# Reshaping a minibinder for rubredoxin

The starting design is a helical minibinder of 93 residues, set against strands and loops of a bacterial rubredoxin, a small iron-binding protein. Nothing here is measured: every structure and outcome is a computed prediction.

Target sequence: MNQSTNETGTLRKWMCVVCGFIYEEALGLPDEGIEPGTRWADVPDTWTCPDCGATKEDFEMIEID

Starting binder: SREAEFERLIELIMYLVALRVLLDEARAKGESEEEIRRIERKFEETARRAVRLLRRFDIERVRREIERKFRRSERMMRYVDEVFRILEELLNQ

Computed backbone of the complex, before any changes:
């Protein structure tokens, strides 16, 4: 199986600094039409945090491994 | 490089903050002891990595950078304060 990821290619998590909501690229948000595996850059710029309404500007990448 | 190390340290501390949030959520939801211990272990591992890097930087500069990211949220700032309290304790060991 192609791992396809290394430290820079690994699917990441992104945390809202306002409320702590975490977007996991591996999981996506299927109920909002964002498929599992969707990289943060491919999440629409108009998307907002489902918990607090913050825009993507308020999200920071977090290391999970 | 030194800049890359600083960026890595910021990433580790952001993760430590996230792990504290996850731990509170797991406890509030009544998750199993195994799940809670798994989060705690990951926090400890990540904290040790962060402390190793932190010894090479001015902790107040690092704290200010993290606080800048969370300054709009009193709730999240409380997690930041807790993480730095723990890191400071570890630095003094």
């Amino acid at each position: 199986m192609n791992q396809s990821t290394n430290e820079t290619g690994t699917l990441r998590k992104w945390m809202c600094v306002v409320c702590g909501f975490i977007y996991e690229e591996a999981l996506g948000l299927p109920d909002e039409g964002i498929e599992p595996g969707t990289r943060w850059a491919d999440v629409p710029d108009t998307w907002t945090c489902p918990d607090c309404g913050a825009t993507k500007e308020d999200f920071e990448m977090i290391e999970i491994d | 490089s030194r800049e890359a190390e600083f960026e890595r340290l910021i990433e580790l501390i952001m993760y430590l903050v996230a792990l504290r949030v996850l731990l509170d959520e797991a406890r509030a939801k009544g998750e199993s002891e195994e799940e809670i211990r798994r989060i705690e272990r990951k926090f400890e591992e990540t904290a040790r990595r962060a402390v190793r890097l932190l010894r090479r930087f001015d902790i107040e500069r690092v704290r200010r950078e993290i606080e800048r990211k969370f300054r709009r949220s009193e709730r999240m700032m409380r997690y930041v304060d807790e993480v730095f309290r723990i890191l400071e304790e570890l630095l003094n060991q």

Along the binder's first helix, Met14 lies against target Glu60, Tyr15 against target Glu63 and Ile64, Ala18 against target Met15, and Leu22 against target Ile22. The target's Glu63 forms a salt bridge with binder Arg8, but also sits near the like charge of binder Glu11.

Further along the binder, Lys69 and Arg72 pair with the target's Glu60 and Asp58, respectively. Binder Phe70 and Met76 cover a largely nonpolar stretch from target Met15 to Gly20, while binder Ser73 and Arg75 hydrogen-bond to the target backbone at Val18 and Cys19.

## Design 1: Met14→Tyr, Tyr15→Met, Met76→Asn

The variant with Met14→Tyr, Tyr15→Met and Met76→Asn, set against the starting design, is predicted to be a much weaker binder. No reliable pose emerges. A short, polar asparagine may be a poor substitute for the methionine that covered target Met15, Val18, Cys19 and Gly20, though the other edits could matter as much. The starting design remains the running best.

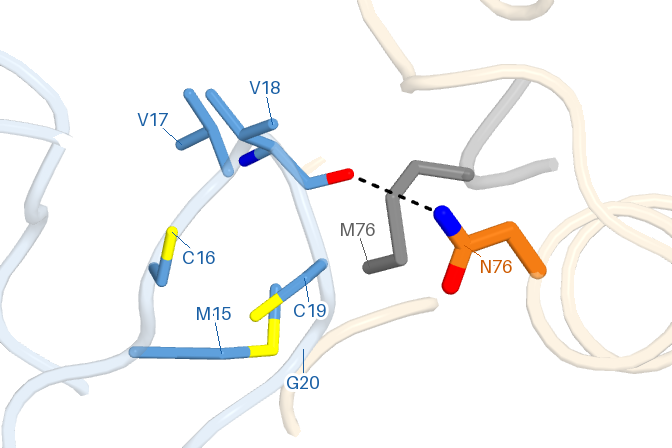
Binder Met76→Asn beside target Met15 through Gly20, with the old side chain gray, the new one orange and target residues blue. Here and below, any dashes link polar atoms that lie close in one sampled model; only those that persist from model to model count as bonds in the text.

## Design 2: Met14→Thr, Tyr15→Leu, Ala18→Gln

For the variant with Met14→Thr, Tyr15→Leu and Ala18→Gln, predicted binding improves greatly. Where alanine met only target Met15, binder Gln18 also reaches target Ile62 and hydrogen-bonds to the target backbone at Glu60 and Met61. An amide suits exposed backbone because it can both donate and accept hydrogen bonds. Binder Leu15 rests on target Ile62 and Glu63, while Thr14 only grazes target Glu60.

The binder also shifts, bringing its Leu19 and Lys42 onto target Ile64 and its Val21 onto target Met15. Its Leu22 leaves target Ile22, and its Phe70 leaves target Met15. The three edits share the credit and carry forward.

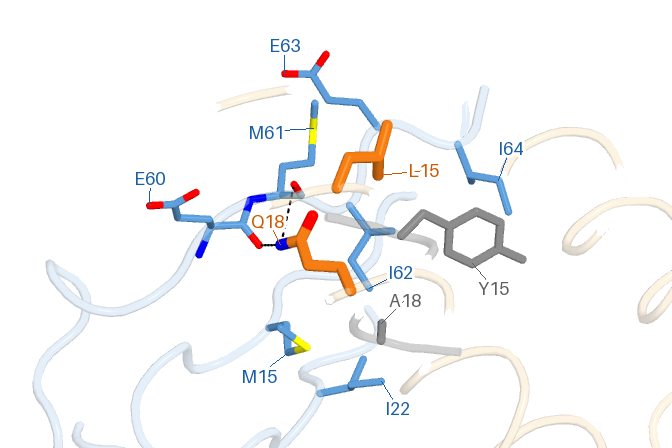
Binder Ala18→Gln and Tyr15→Leu with target Met15, Ile22 and Glu60 through Ile64.

## Design 3: Ala4→Arg, Arg72→Ser

The sequence containing Ala4→Arg and Arg72→Ser is predicted to bind more tightly. In the binder's loop, Ser72 gives up arginine's contacts with target Val18 and Asp58, but neighboring Arg71 takes over the salt bridge. Binder Leu22 and Glu25 also gain contacts with target Ile62 and Ile22, respectively. Binder position 4 makes no lasting contact before or after, so the benefit may be indirect. Both edits join the running best.

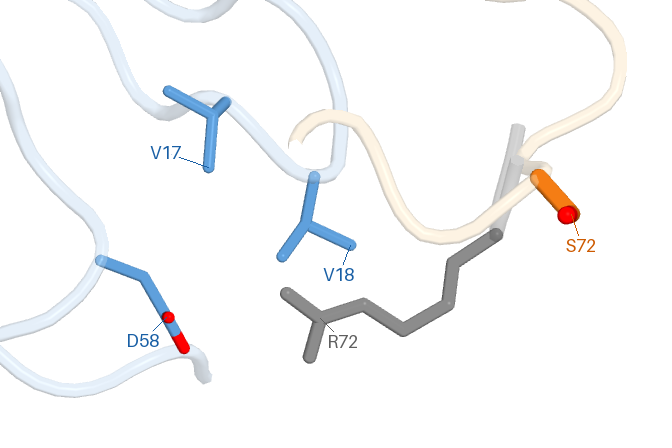
Binder Arg72→Ser with target Val17, Val18 and Asp58.

## Design 4: Leu15→Gln, Arg38→Gln, Phe70→Arg

Combining Leu15→Gln, Arg38→Gln and Phe70→Arg is likely a large setback. Binder Gln15 only brushes target Glu63, where leucine rested, and Gln38 loses arginine's hold on target Ile64. Binder Arg70 trades nonpolar contact with target Val17 for a salt bridge to target Glu60. That apparently cannot offset the losses, which include the backbone hydrogen bonds made by binder Gln18. The edits are dropped.

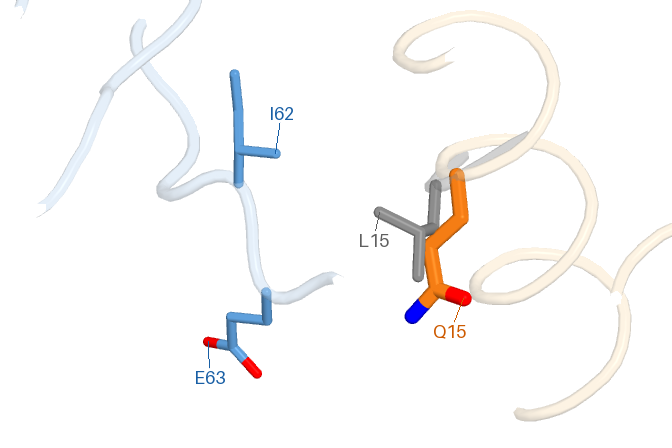
Binder Leu15→Gln with target Ile62 and Glu63.

## Design 5: Gln18→Leu, Val21→Met

Introduced into the binder, Gln18→Leu and Val21→Met give a predicted affinity that is severely compromised. The binder has no dependable placement. Leucine's side chain cannot reproduce glutamine's hydrogen bonds, and methionine may crowd the spot where valine met target Met15. Neither edit is kept.

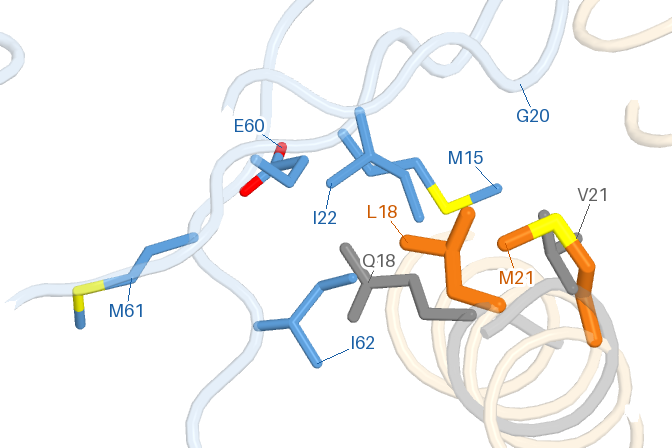
Binder Gln18→Leu and Val21→Met with target Met15, Gly20, Ile22 and Glu60 through Ile62.

## Design 6: Thr14→Asn, Leu15→Val

The variant with Thr14→Asn and Leu15→Val, set against the running best, is predicted to be a far weaker binder. Its position on the target is uncertain. Binder Thr14 had little contact to lose, so valine may be falling short of target Glu63. Asparagine and valine are also both poor helix formers. The running best stands.

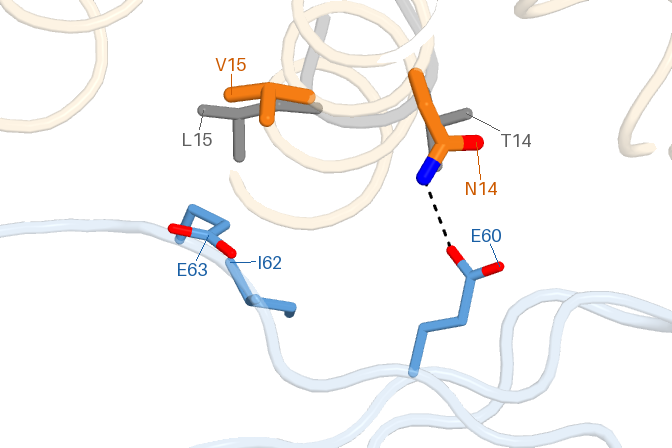
Binder Leu15→Val and Thr14→Asn with target Glu60, Ile62 and Glu63.

## Design 7: Thr14→Met, Gln18→Ala

With Thr14→Met and Gln18→Ala, both returns to starting residues, predicted binding deteriorates sharply. Binder Met14 regains target Glu60, and Ala18 still touches target Met15 and Ile62, but the backbone hydrogen bonds vanish. The binder moves, taking its Leu19 off target Ile64 and its Val21 off target Met15. Binder Leu15 therefore seems insufficient to sustain the earlier gain alone. Both reversions are discarded.

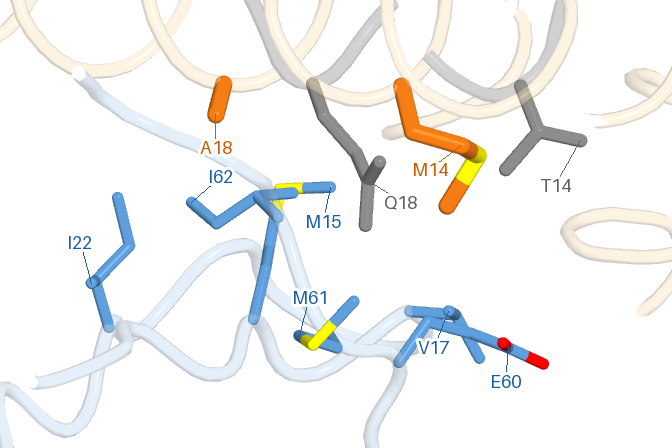
Binder Gln18→Ala and Thr14→Met with target Met15, Val17, Ile22 and Glu60 through Ile62.

## Design 8: Lys29→Leu, Phe70→Leu

The sequence containing Lys29→Leu and Phe70→Leu is expected to bind much more loosely. Binder Leu29 cannot keep lysine's salt bridge to target Glu24, while Leu70 still meets target Val17 with a smaller side chain. Losing the charge, the ring or both seems to outweigh new contacts around target Gly20 and Ile22. Neither edit carries forward.

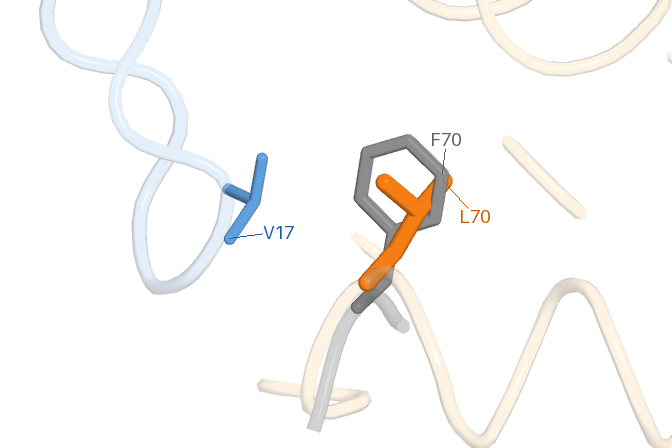
Binder Phe70→Leu with target Val17.

## Design 9: Gln18→Met, Val21→Phe, Lys42→Phe

Together, Gln18→Met, Val21→Phe and Lys42→Phe are likely a major setback. No convincing complex is predicted. Methionine lacks the amide that bonded to the target backbone, and the new rings may be too bulky beside target Met15 and Ile64. All three edits are set aside.

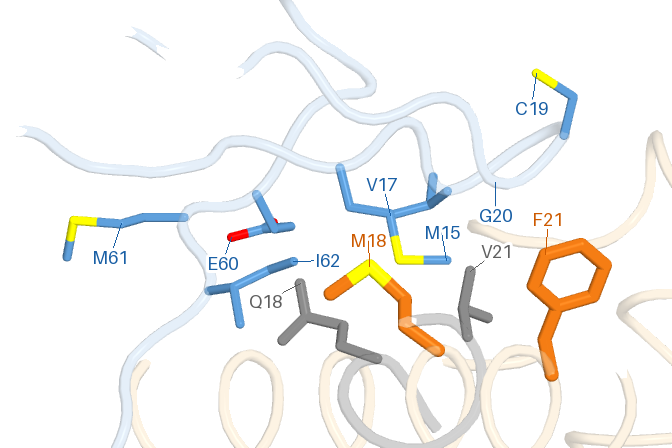
Binder Gln18→Met and Val21→Phe with target residues including Met15, Gly20 and Glu60 through Ile62.

## Design 10: Glu25→Gln, Arg71→Val, Arg75→Ser

Introducing Glu25→Gln, Arg71→Val and Arg75→Ser lowers the predicted affinity. Binder Gln25 stays on target Ile22 and adds a hydrogen bond to the backbone of target Gly20. However, binder Val71 loses target Val18 and Asp58, and Ser75 no longer bonds to target Cys19. The arginines' reach is probably worth more than the new bond, and the running best is unchanged.

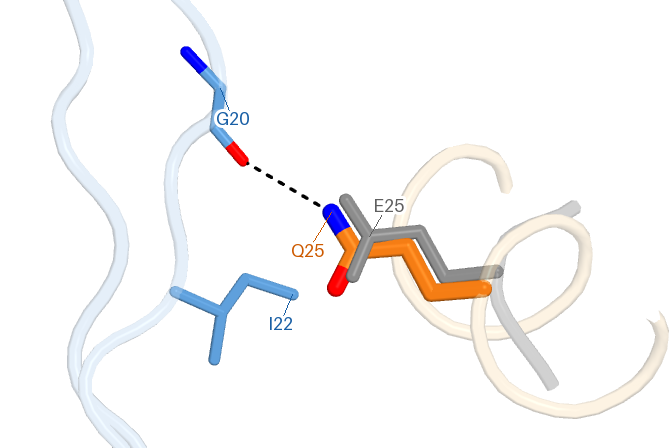
Binder Glu25→Gln with target Gly20 and Ile22.

## Design 11: Leu15→Glu, Arg75→Asn

Set against the running best, the variant with Leu15→Glu and Arg75→Asn is modelled as a much weaker binder. Binder Glu15 only skims target Glu63 and Ile64, perhaps because the like charges repel. Binder Asn75 loses the bond to the backbone of target Cys19, and the salt bridge from binder Lys29 to target Glu24 also goes. Despite added contact with target Glu60 and Val18, the edits are not retained.

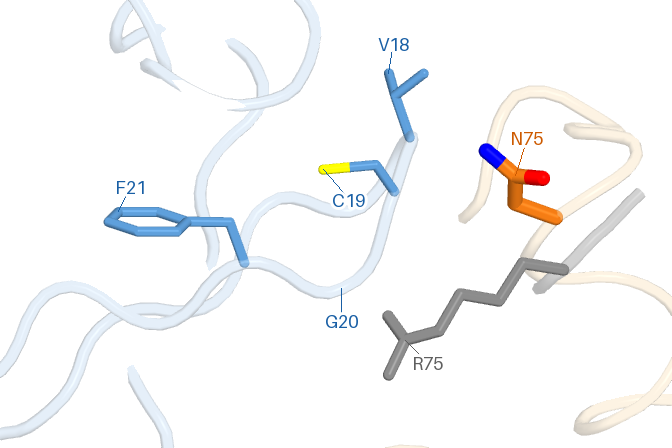
Binder Arg75→Asn with target Val18, Cys19, Gly20 and Phe21.

## Design 12: Lys42→Ile, Ser73→Phe

For the variant with Lys42→Ile and Ser73→Phe, computed binding deteriorates greatly. There is no trustworthy pose to inspect. Phenylalanine may not fit where the small serine hydrogen-bonded to the backbone of target Val18, and isoleucine may lack lysine's reach toward target Ile64. Both edits are dropped.

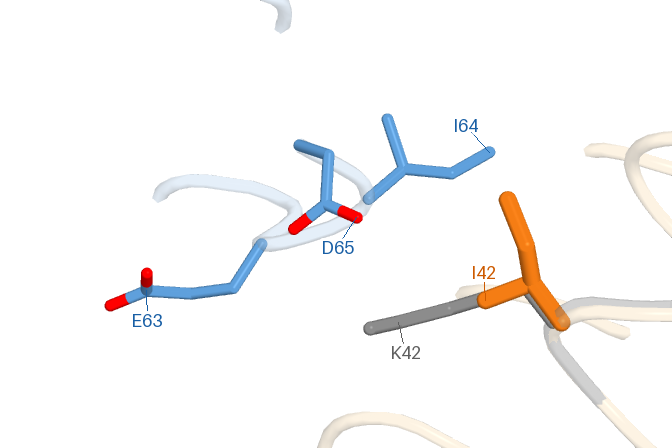
Binder Lys42→Ile, laid onto the earlier design's pose, with target Glu63, Ile64 and Asp65.

## Design 13: Arg71→Gly, Ser72→Arg

The sequence containing Arg71→Gly and Ser72→Arg is predicted to bind more tightly. Contact with target Val18 and the salt bridge to target Asp58 pass from binder position 71 back to 72, and binder Lys69 now settles against target Val17 and Glu60. Gly71 has no persistent target contact, but its flexibility at the end of the binder's third helix may help the loop sit well. This becomes the running best.

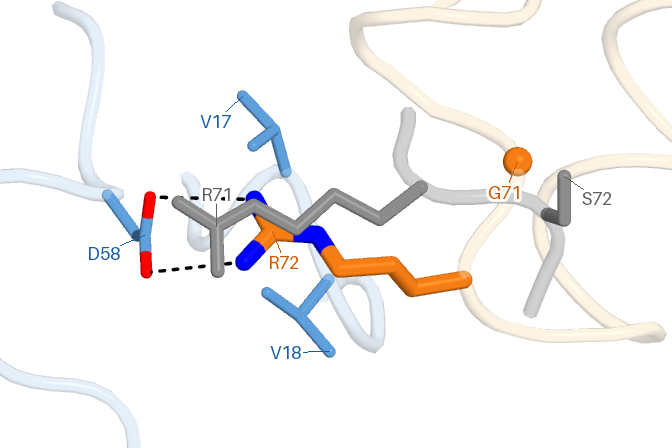
Binder Ser72→Arg and Arg71→Gly with target Val17, Val18 and Asp58.

## Design 14: Gln18→Val, Lys29→Leu, Lys69→Asn

The combination of Gln18→Val, Lys29→Leu and Lys69→Asn is likely a severe setback. No clear binding arrangement emerges. The edits remove the amide that bonded to the target backbone along with the charges that paired with target Glu24 and Glu60, and any of these losses could contribute. None is kept.

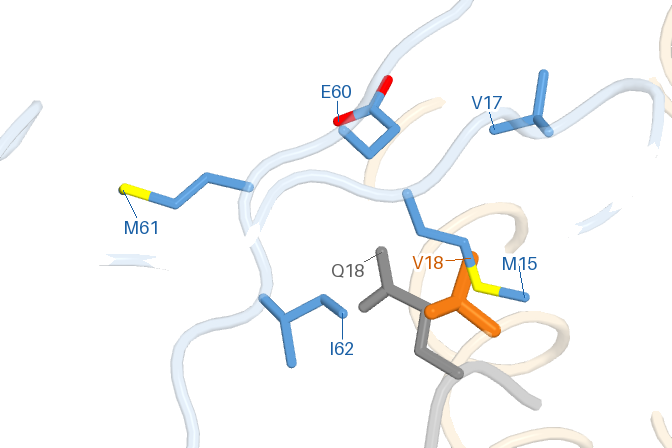
Binder Gln18→Val with target Met15, Val17 and Glu60 through Ile62.

## Design 15: Val17→Ile, Phe57→Met, Asp81→Glu

Introduced into the binder, Val17→Ile, Phe57→Met and Asp81→Glu leave predicted affinity roughly conserved. None of these positions steadily engages the target before or after, which plausibly explains the tolerance, although binder Lys69 slips off target Val17. With no clear gain, the running best stays.

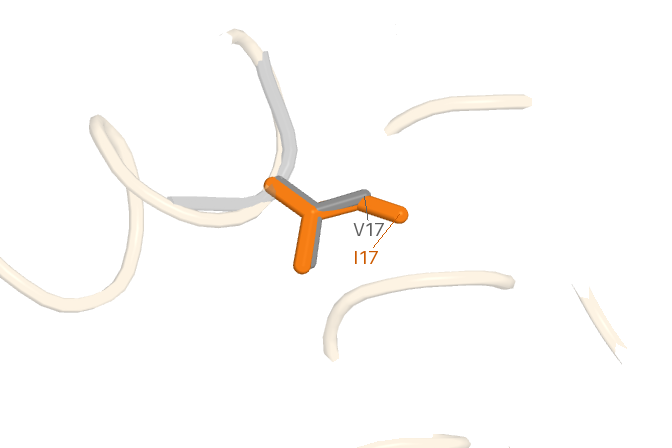
Binder Val17→Ile, with no target residue close enough to draw.

## Design 16: Gln18→Arg, Lys42→Trp, Phe70→Leu

The variant with Gln18→Arg, Lys42→Trp and Phe70→Leu is predicted to be a far weaker binder than the running best. It cannot be placed with confidence. Arginine can donate hydrogen bonds to the target backbone, but it is longer than glutamine and its side chain cannot accept them. Extra bulk beside target Ile64 and the missing ring at target Val17 may also hurt. The edits are discarded.

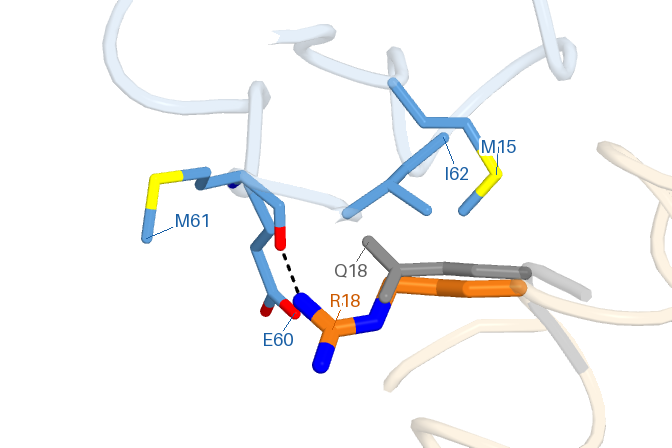
Binder Gln18→Arg with target Met15, Glu60, Met61 and Ile62.

## Design 17: Leu15→Tyr, Arg49→Glu

For the variant with Leu15→Tyr and Arg49→Glu, predicted binding falls steeply. Binder Tyr15 keeps leucine's contacts with target Ile62 and Glu63, adds target Ile64 and hydrogen-bonds to the backbone of target Glu63. Yet binder Leu19 and Lys42 both lose target Ile64, suggesting that the ring displaces them. Binder position 49 makes no stable contact either way, but reversing its charge could be costly near an acidic target. Neither edit is kept.

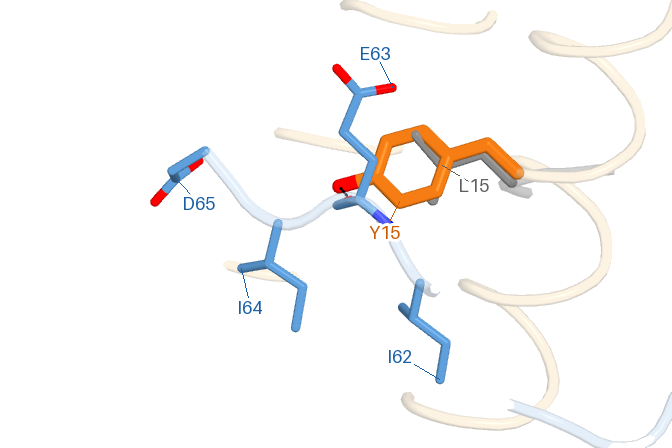
Binder Leu15→Tyr with target Ile62 through Asp65.

## Design 18: Arg72→Ile, Arg75→Asn

The sequence containing Arg72→Ile and Arg75→Asn is expected to bind far more loosely. Binder Ile72 loses target Val18 and the salt bridge to target Asp58, while Asn75 appears too short to bond to the backbone of target Cys19. Binder Lys69 also stops resting against target Glu60. These edits are left behind.

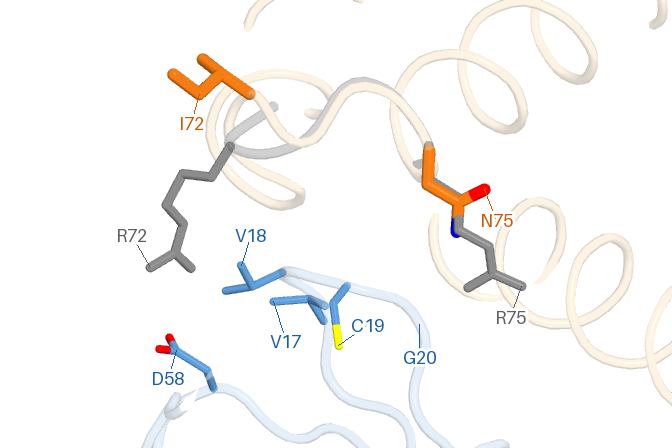
Binder Arg72→Ile and Arg75→Asn with target Val17 through Gly20 and Asp58.

## The final design

Design 13 is the best overall, with a confidently modelled interface and far better predicted binding than the start. It carries Ala4→Arg, Met14→Thr, Tyr15→Leu, Ala18→Gln and Arg71→Gly, with the binder's original Arg72 restored.

Final binder: SREREFERLIELITLLVQLRVLLDEARAKGESEEEIRRIERKFEETARRAVRLLRRFDIERVRREIERKFGRSERMMRYVDEVFRILEELLNQ

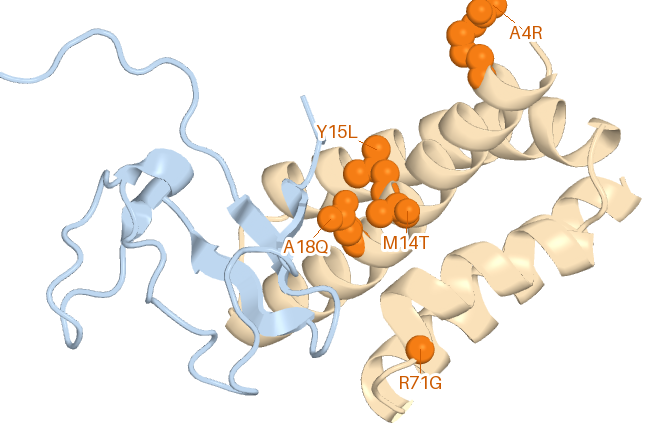
The whole final complex, with the target pale blue, the binder pale orange and side chains that differ from the start as orange spheres.

## What this target wants from a binder

Because edits always come in groups, preferences at single positions are inferences. On the binder's first helix, the predictions favor glutamine at 18, lying against target Met15 and Ile62 while bonding to the target backbone at Glu60 and Met61. Every design that replaces it fares much worse. They also favor moderate nonpolar side chains nearby: binder Leu15 on target Ile62 and Glu63, Val21 on target Met15, and Leu19 on target Ile64, joined there by the flexible chain of binder Lys42.

Around the target's acidic residues, the predictions favor long, positive side chains, with binder Lys29, Lys69 and Arg72 meeting target Glu24, Glu60 and Asp58, respectively. An arginine at binder position 71 can stand in, though Gly71 with Arg72 does better. The target loop from Val17 to Gly20 is covered by the binder's nonpolar Phe70 and Met76, and its backbone is held by the binder's small Ser73 and long Arg75.

The predictions argue against shortening binder Arg75, putting polar residues at binder position 15, or placing bulky hydrophobic groups at binder positions 21, 42 and 73. Several designs gain a hydrogen bond or salt bridge and still fare worse, so a new contact needs weighing against the ones it displaces.